# Shaping a nanobody against a Vibrio tail fiber assembly protein

The surface this nanobody covers on the Vibrio tail fiber assembly protein is largely helical and rich in acidic and polar side chains, with a more hydrophobic loop alongside. All structures and binding outcomes here are computed estimates, untested by experiment.

Target: MLVSFKCNNIQYVNIPVEQLDNFELTDLEKNSIIKEAEWRDTKKERDALLFQCDWTQMPDAQLDEAKKIEFLTYRQDLRDIPQTYSNPGDVVWPIKPTI

Starting nanobody: QVQLQESGGGLVQAGGSLRLSCAASGSKRIAGLMGWYRQAPGKQRELLASITLIGRSNYADSVKDRFTISRDNAKNTVYLQINSLKPEDTAVYYCNSAGRRRYGSEYDYWGQGTQVTVSS

This is the structural model for those sequences.
């Protein structure tokens, strides 16, 4: 996992999380940096999963009605993730429907 | 392990109502998304409704006006209120919890089902 943060007025970008101990940061600051990065990675994965199935929402998509409902539910579950979970480590991903 | 148990099914006349319950038991609360499905003889299992931990719900269009999903997190239970029942609603009704943990395997828990029979 990569993290980005400010330390001593310098912005660091895409630093491996295992290198955080090399910086002048408190444990509280490191935990906050990690949690923020975990949420960004979670939202990025959610957005990628939504993009992969955007075609299922087009009016002329070649899907039967049951599959359209499955993808609609799946996509709503994905969009609800930031509201459903307080900690990104607790996220349970919905299962992508099969075609 | 989580075990799901449905209840509240039975025989009802057309136009009637039932409230189905799905209680989770075992070492963990019902996590995340819950769904209600049904399967009539000779048909594929179909998704009817889903509800998130925060109470957001989605419905199949075929039942949207008549069915209501809800949950009580304190009781670890999900409900399906099924109104204005028709003979074509006759089926076994199942609850389901499925997901993929961030660093874990996928899971897919199903209850045993509860029979709903609607007479004319």
């Amino acid at each position: 996992m990569l993290v980005s943060f400010k330390c001593n007025n310098i912005q660091y970008v895409n630093i491996p999380v295992e290198q955080l101990d090399n910086f002048e940061l408190t444990d509280l600051e490191k935990n906050s940096i990690i949690k923020e990065a975990e949420w960004r990675d979670t939202k990025k994965e959610r957005d990628a999963l939504l993009f992969q199935c955007d075609w299922t929402q087009m009016p002329d998509a070649q899907l039967d009605e049951a599959k359209k409902i499955e993808f609609l539910t799946y996509r709503q579950d994905l969009r609800d993730i930031p509201q459903t979970y307080s900690n990104p480590g607790d996220v349970v991903w919905p299962i992508k429907p099969t075609i | 392990q989580v075990q799901l148990q449905e209840s509240g099914g039975g025989l009802v006349q057309a136009g009637g109502s039932l409230r189905l319950s799905c209680a989770a038991s075992g070492s963990k609360r019902i996590a995340g998304l819950m769904g209600w499905y049904r399967q009539a003889p000779g048909k594929q299992r179909e998704l009817l409704a889903s509800i998130t931990l925060i109470g957001r719900s989605n419905y199949a269009d075929s039942v949207k006006d008549r069915f209501t999903i809800s949950r009580d997190n304190a009781k670890n239970t999900v409900y399906l209120q099924i109104n204005s029942l028709k003979p074509e609603d006759t089926a076994v009704y199942y609850c389901n919890s499925a997901g993929r943990r961030r660093y874990g395997s996928e899971y897919d828990y199903w209850g045993q089902g509860t029979q709903v029979t609607v007479s004319s």

Numbering is sequential along each chain, not by an antibody scheme. Each variant is made from and compared with the working design, the best so far.

## A98L

Is my colleague right that A98L weakens binding?

Result: Yes, predicted binding is weaker. The binder's Ala98, in CDR3, only grazes target Ile95, and leucine yields no reliable pose. There may be too little room for it.

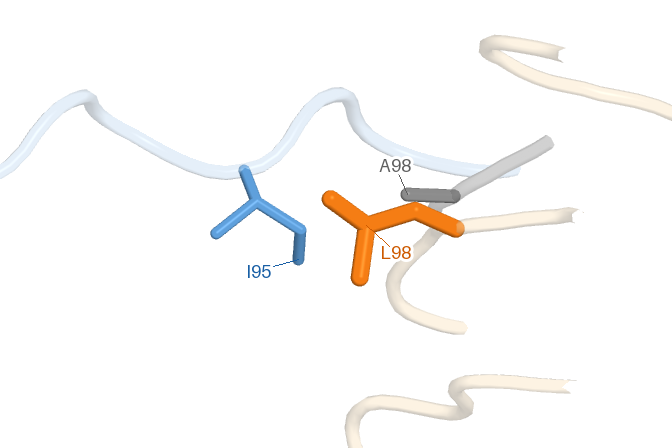
A98L near target Ile95, with the old side chain gray, the new one orange and target residues blue. Here and below, any dashes link polar atoms that lie close in one sampled model; some don't hold up in repeat predictions, and the text doesn't count them.

## R56H

Does R56H make a better binder?

Result: Yes, in the prediction, and it is carried forward. In CDR2, Arg56 forms a salt bridge with target Asp80 and a hydrogen bond to target Gln83. His56 instead rests against and hydrogen-bonds to target Gln76 and Asp80. Binder Thr52 also gains contact with that glutamine and a hydrogen bond to that aspartate, suggesting that the compact ring lets CDR2 settle closer.

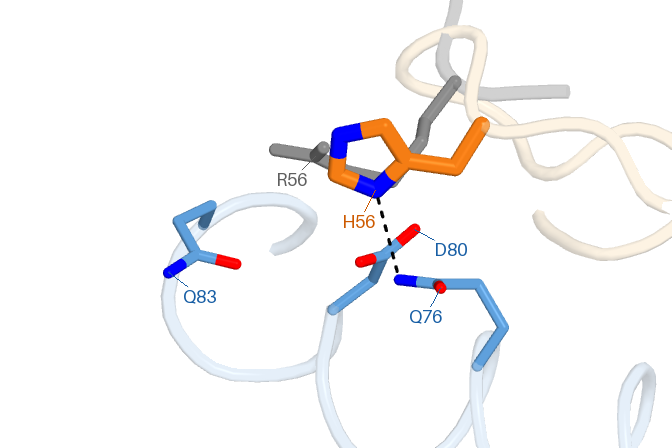
R56H with target Gln76, Asp80 and Gln83.

## T52S/H56K

Can you tell me whether T52S/H56K compromises binding?

Result: No, predicted binding is about the same, and the working design stays. Ser52 gives up threonine's packing and hydrogen bond, merely brushing target Asp77 and Thr84. Lys56 trades histidine's hydrogen bonds for a salt bridge with target Asp80. Binder Ser50 loses target Thr73, and binder Ile54 loses target Asp80. The contacts do not explain why these losses cost so little.

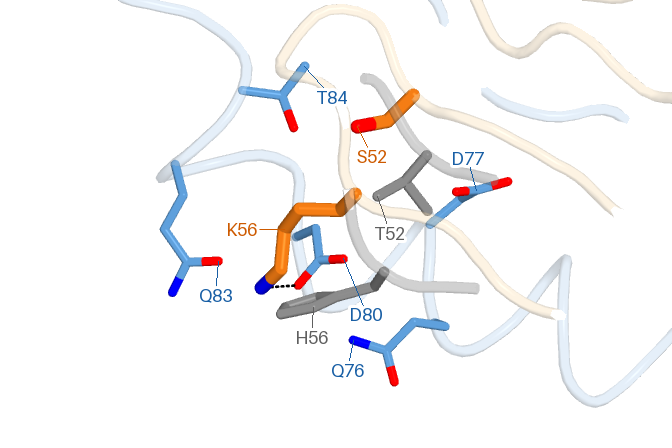
T52S/H56K with target Gln76, Asp77, Asp80 and Thr84.

## R100Y

If built, would the R100Y variant beat the working design?

Result: Probably not; it is predicted to fall far short. In CDR3, Arg100 forms a salt bridge with target Glu45 and lies against target Trp93, their backbones hydrogen-bonded. Tyrosine removes the positive charge, and no dependable pose emerges.

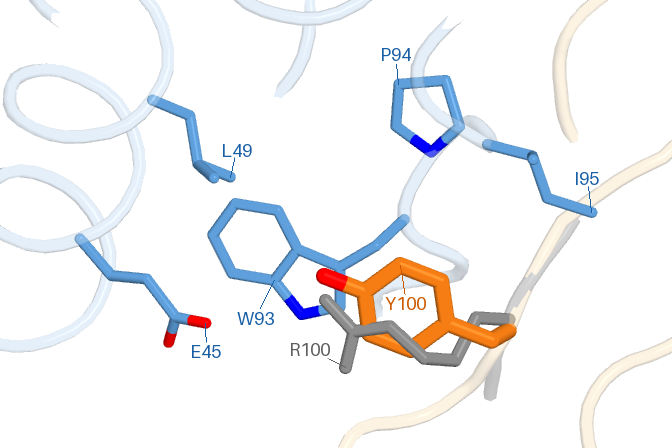
R100Y with target Glu45, Leu49, Trp93, Pro94 and Ile95.

## R100V

With R100V as the only difference, would binding remain the same?

Result: No, it is expected to drop sharply. Valine also leaves the pose uncertain. Since neither an aromatic nor a small branched side chain substitutes, arginine's charge and reach toward target Glu45 probably matter.

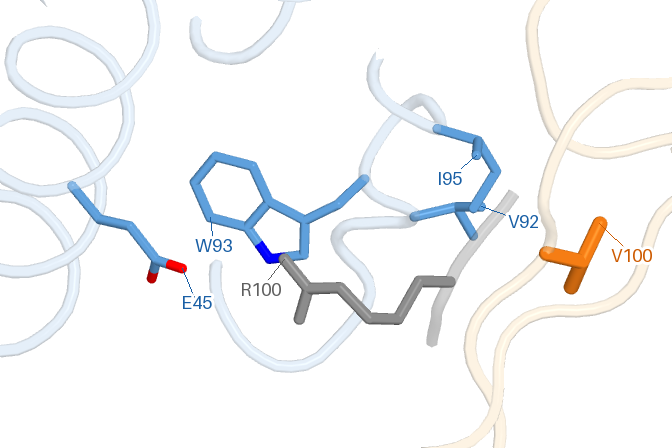
R100V laid onto the earlier design's pose, with target Glu45, Val92, Trp93 and Ile95.

## A31T/N58L

Is it true, as my colleague thinks, that the A31T/N58L variant binds more poorly?

Result: No, it is predicted to bind more strongly, and both replacements are kept. In CDR1, Ala31 skims target Val92, whereas Thr31 makes a backbone hydrogen bond with target Tyr85. In CDR2, Asn58 makes only glancing contacts, whereas the nonpolar Leu58 sits against target Leu72 and Thr73. Either replacement, or both, could supply the gain.

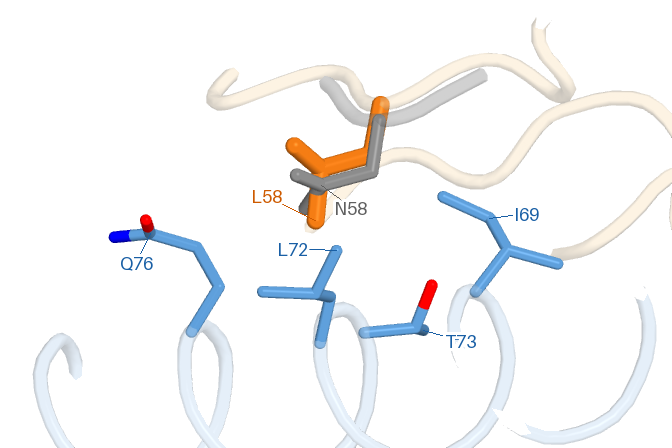
N58L with target Ile69, Leu72, Thr73 and Gln76.

## R102L

Does R102L improve this binder?

Result: No, predicted binding is essentially unchanged, so it is not adopted. In CDR3, Arg102 hydrogen-bonds to target Thr42, while leucine scarcely reaches target Gly89 and Val91. That hydrogen bond appears dispensable.

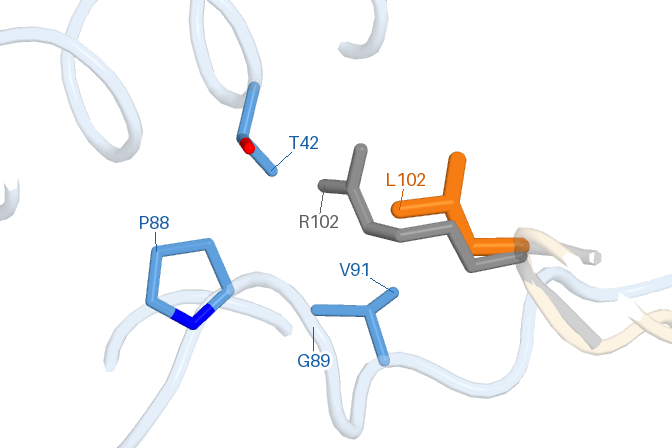
R102L with target Thr42, Pro88, Gly89 and Val91.

## H56K

Would you say H56K alone compromises binding?

Result: Yes, modelled binding suffers. Lys56 forms a salt bridge with target Asp80 but gives up histidine's hold on target Gln76, and binder Thr52 loses contact with both. Like arginine, lysine suggests that a long, charged side chain suits this spot less well than a compact hydrogen-bonding ring.

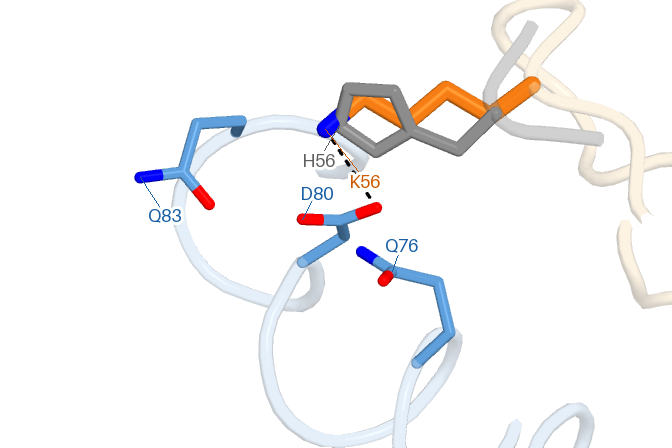
H56K with target Gln76, Asp80 and Gln83.

## S50T

Assuming the S50T variant were made, would it outdo the working design?

Result: Probably not; it is predicted to fall short. Serine and threonine at this CDR2 position both touch and hydrogen-bond to target Thr73. However, binder Leu33 loses target Asp77, and binder Asp61 meets the like-charged target Glu65. The added methyl group may shift the binder unfavorably.

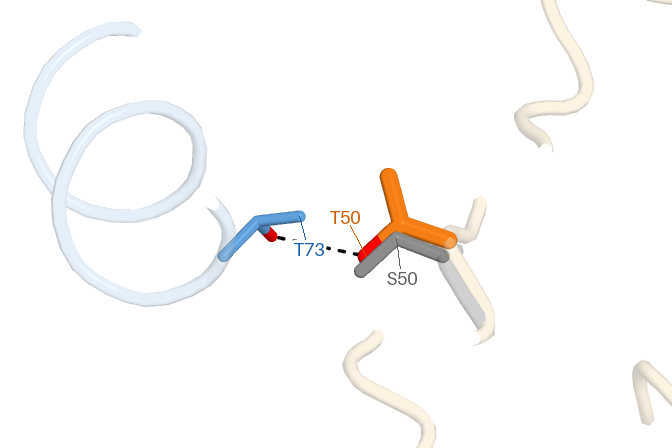
S50T with target Thr73.

## I54H

If I54H were the only change, would binding hold steady?

Result: No, computed binding falls steeply. In CDR2, Ile54 lies across target Asp80, Gln83 and Thr84, while histidine gives no trustworthy pose. Even polar residues offer carbon surfaces, which isoleucine probably fits better than a polar ring does.

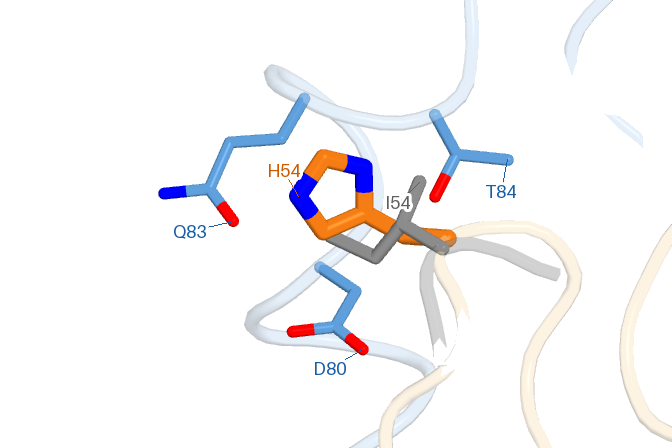
I54H with target Asp80, Gln83 and Thr84.

## R100Y/E106P

My colleague thinks R100Y/E106P weakens binding; do you agree?

Result: Yes, predicted binding is far weaker. Binder Tyr100 keeps the backbone hydrogen bond and packing with target Trp93 and adds target Pro94, but lacks the salt bridge to target Glu45. Also in CDR3, Glu106 rests on target Ile95, whereas Pro106 finds no lasting contact. R100Y alone already fares badly, so proline's share is unknown.

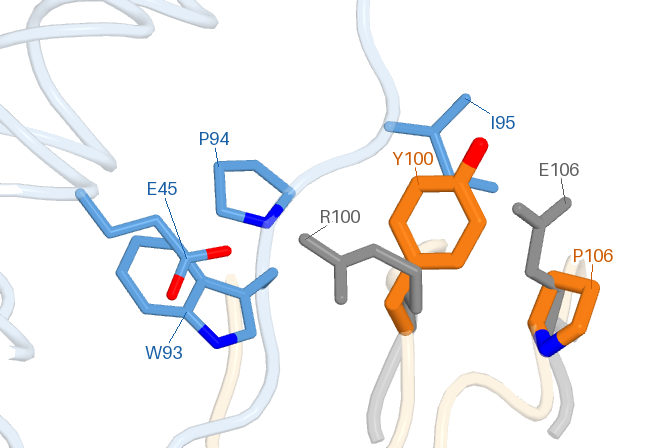
R100Y/E106P with target Glu45, Trp93, Pro94 and Ile95.

## L33I/H56K

Does L33I/H56K make a better binder?

Result: No, a far worse one in the prediction. In CDR1, Leu33 spans target Thr73 and Asp77, while isoleucine keeps only the latter. Lys56 again swaps hydrogen bonds for a salt bridge, and binder Thr52 loses packing and its bond to target Asp80, though binder Leu58 gains target Gln76. The drop exceeds that of H56K alone, suggesting that L33I adds harm here.

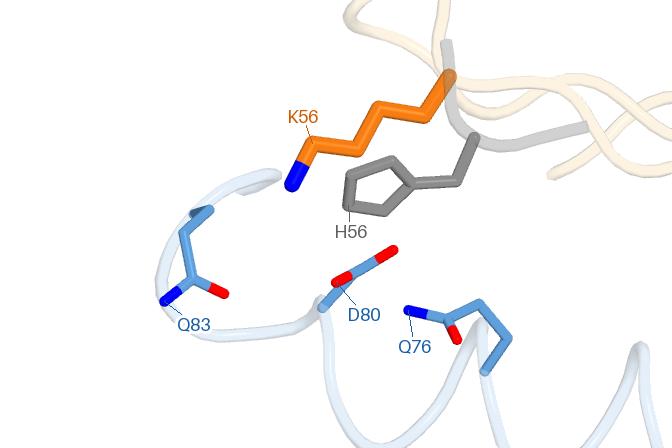
H56K with target Gln76, Asp80 and Gln83.

## S50Y

Can you tell me if S50Y compromises binding?

Result: Yes, predicted binding is severely compromised. Binder Tyr50 still touches target Thr73 but loses serine's hydrogen bond. Binder Leu33 and Thr52 also lose target Thr73 and Gln76, respectively. Together with S50T, this suggests a space sized for serine.

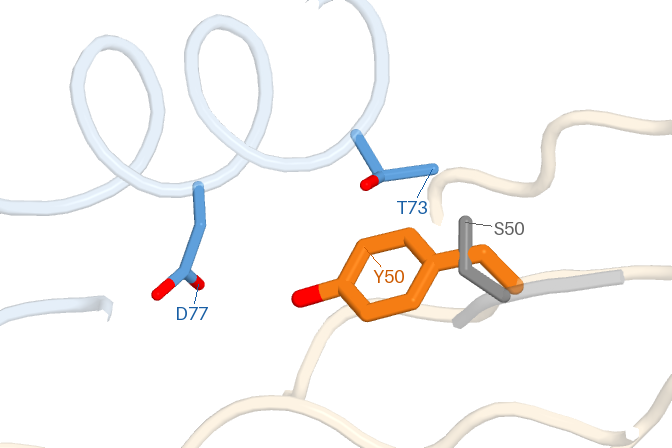
S50Y with target Thr73 and Asp77.

## L33Y

Were the L33Y variant built, would it beat the working design?

Result: Probably not; weaker binding is expected. Binder Tyr33 keeps target Thr73 but loses target Asp77, the reverse of isoleucine. Leucine seems best shaped to reach both.

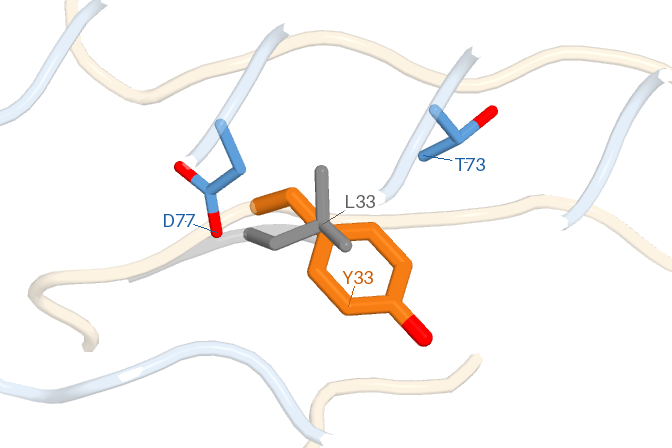
L33Y with target Thr73 and Asp77.

## L58E

With L58E as the sole difference, would binding stay the same?

Result: No, it is predicted to decrease greatly. Binder Glu58 retains leucine's contact with target Leu72 but not with target Thr73. A likely cost is placing a negative charge against a hydrophobic residue on an already acidic surface.

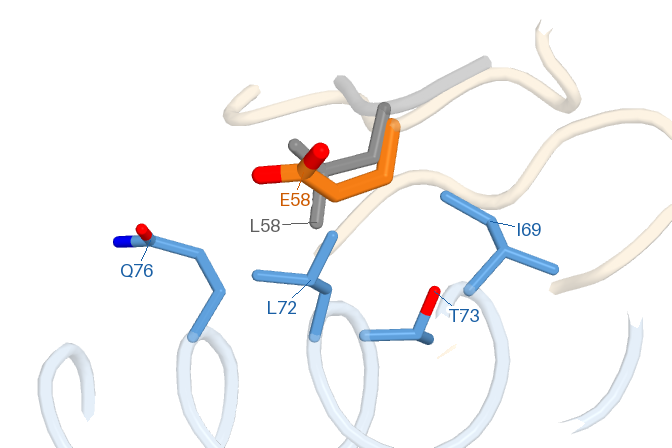
L58E with target Ile69, Leu72, Thr73 and Gln76.

## L58V

Is my colleague right that the L58V variant binds more poorly?

Result: No, modelled binding is stronger, and this becomes the working design. Like glutamate, binder Val58 keeps target Leu72 and loses target Thr73, so the contacts alone do not explain the gain. A smaller nonpolar side chain may simply fit more comfortably.

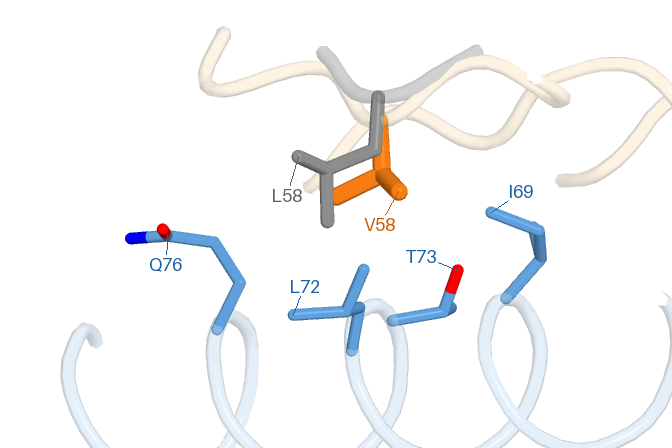
L58V with target Ile69, Leu72, Thr73 and Gln76.

## T52S

Does T52S improve the binder?

Result: No, it is predicted to be far worse. Binder Thr52 nestles against target Gln76, Asp77 and Asp80, hydrogen-bonding to the last. Serine offers only a hydrogen bond to target Asp77, so threonine's methyl group probably supplies packing and orients the hydroxyl. The neutral outcome of T52S/H56K in an earlier design suggests that this cost depends on the surrounding residues.

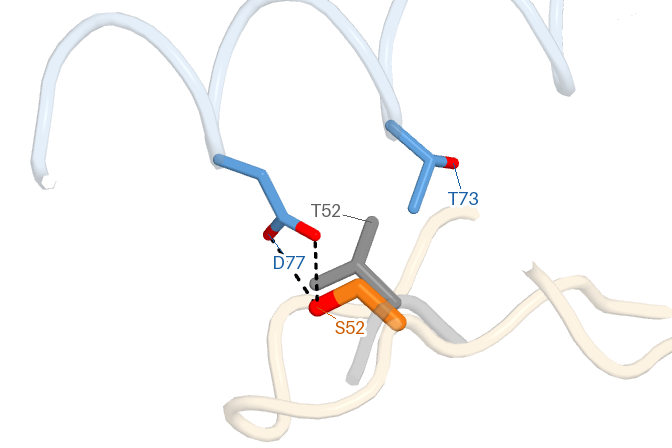
T52S with target Thr73 and Asp77, the old binder laid onto the new pose.

## T31E/L53A

Would you say T31E/L53A compromises binding?

Result: No, predicted binding is comparable, and the working design stays. Binder Glu31 loses the backbone hydrogen bond with target Tyr85, and Ala53, in CDR2, loses leucine's packing against target Thr84. Both new residues only brush that threonine. These positions seem tolerant, at least when changed together.

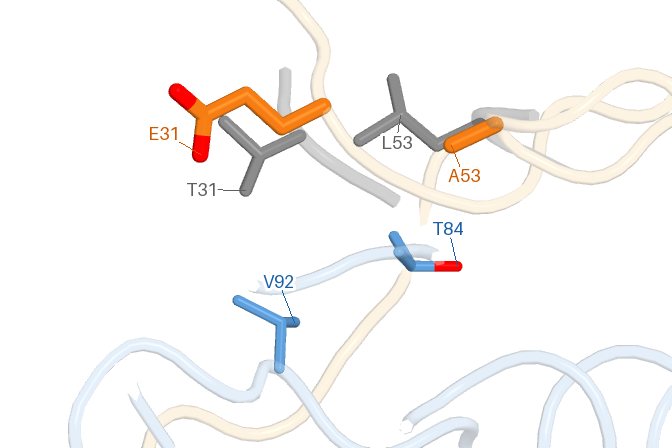
T31E/L53A with target Thr84 and Val92.

## What this target wants

The best design overall carries A31T/R56H/N58V. Its interface is modelled with confidence, and it is predicted to bind far better than the starting nanobody.

Final nanobody: QVQLQESGGGLVQAGGSLRLSCAASGSKRITGLMGWYRQAPGKQRELLASITLIGHSVYADSVKDRFTISRDNAKNTVYLQINSLKPEDTAVYYCNSAGRRRYGSEYDYWGQGTQVTVSS

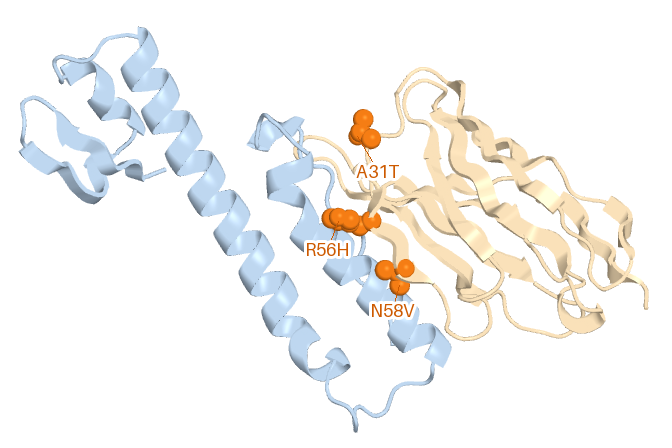
The final complex, with the target pale blue, the binder pale orange and side chains that differ from the start as orange spheres.

The predictions favor a close fit along the target's helix. On the binder, that means a small hydrogen-bonding Ser50, the methyl and hydroxyl of Thr52, and the compact His56 ring serving target Gln76 and Asp80. Aliphatic side chains complete this face: Leu33, Ile54 and a modest Val58 against target Leu72. In CDR3, the predictions favor the long, positive Arg100, which links target Glu45 and Trp93. Binder positions 31, 53 and 102 appear more forgiving.

They disfavor extra bulk at binder positions 50 and 98, the rings tried at 33 and 54, negative charge at 58 and loss of arginine at 100. Although this surface is acidic, the preferred chemistry is local: a salt bridge from binder position 100, but packing and hydrogen bonds from position 56.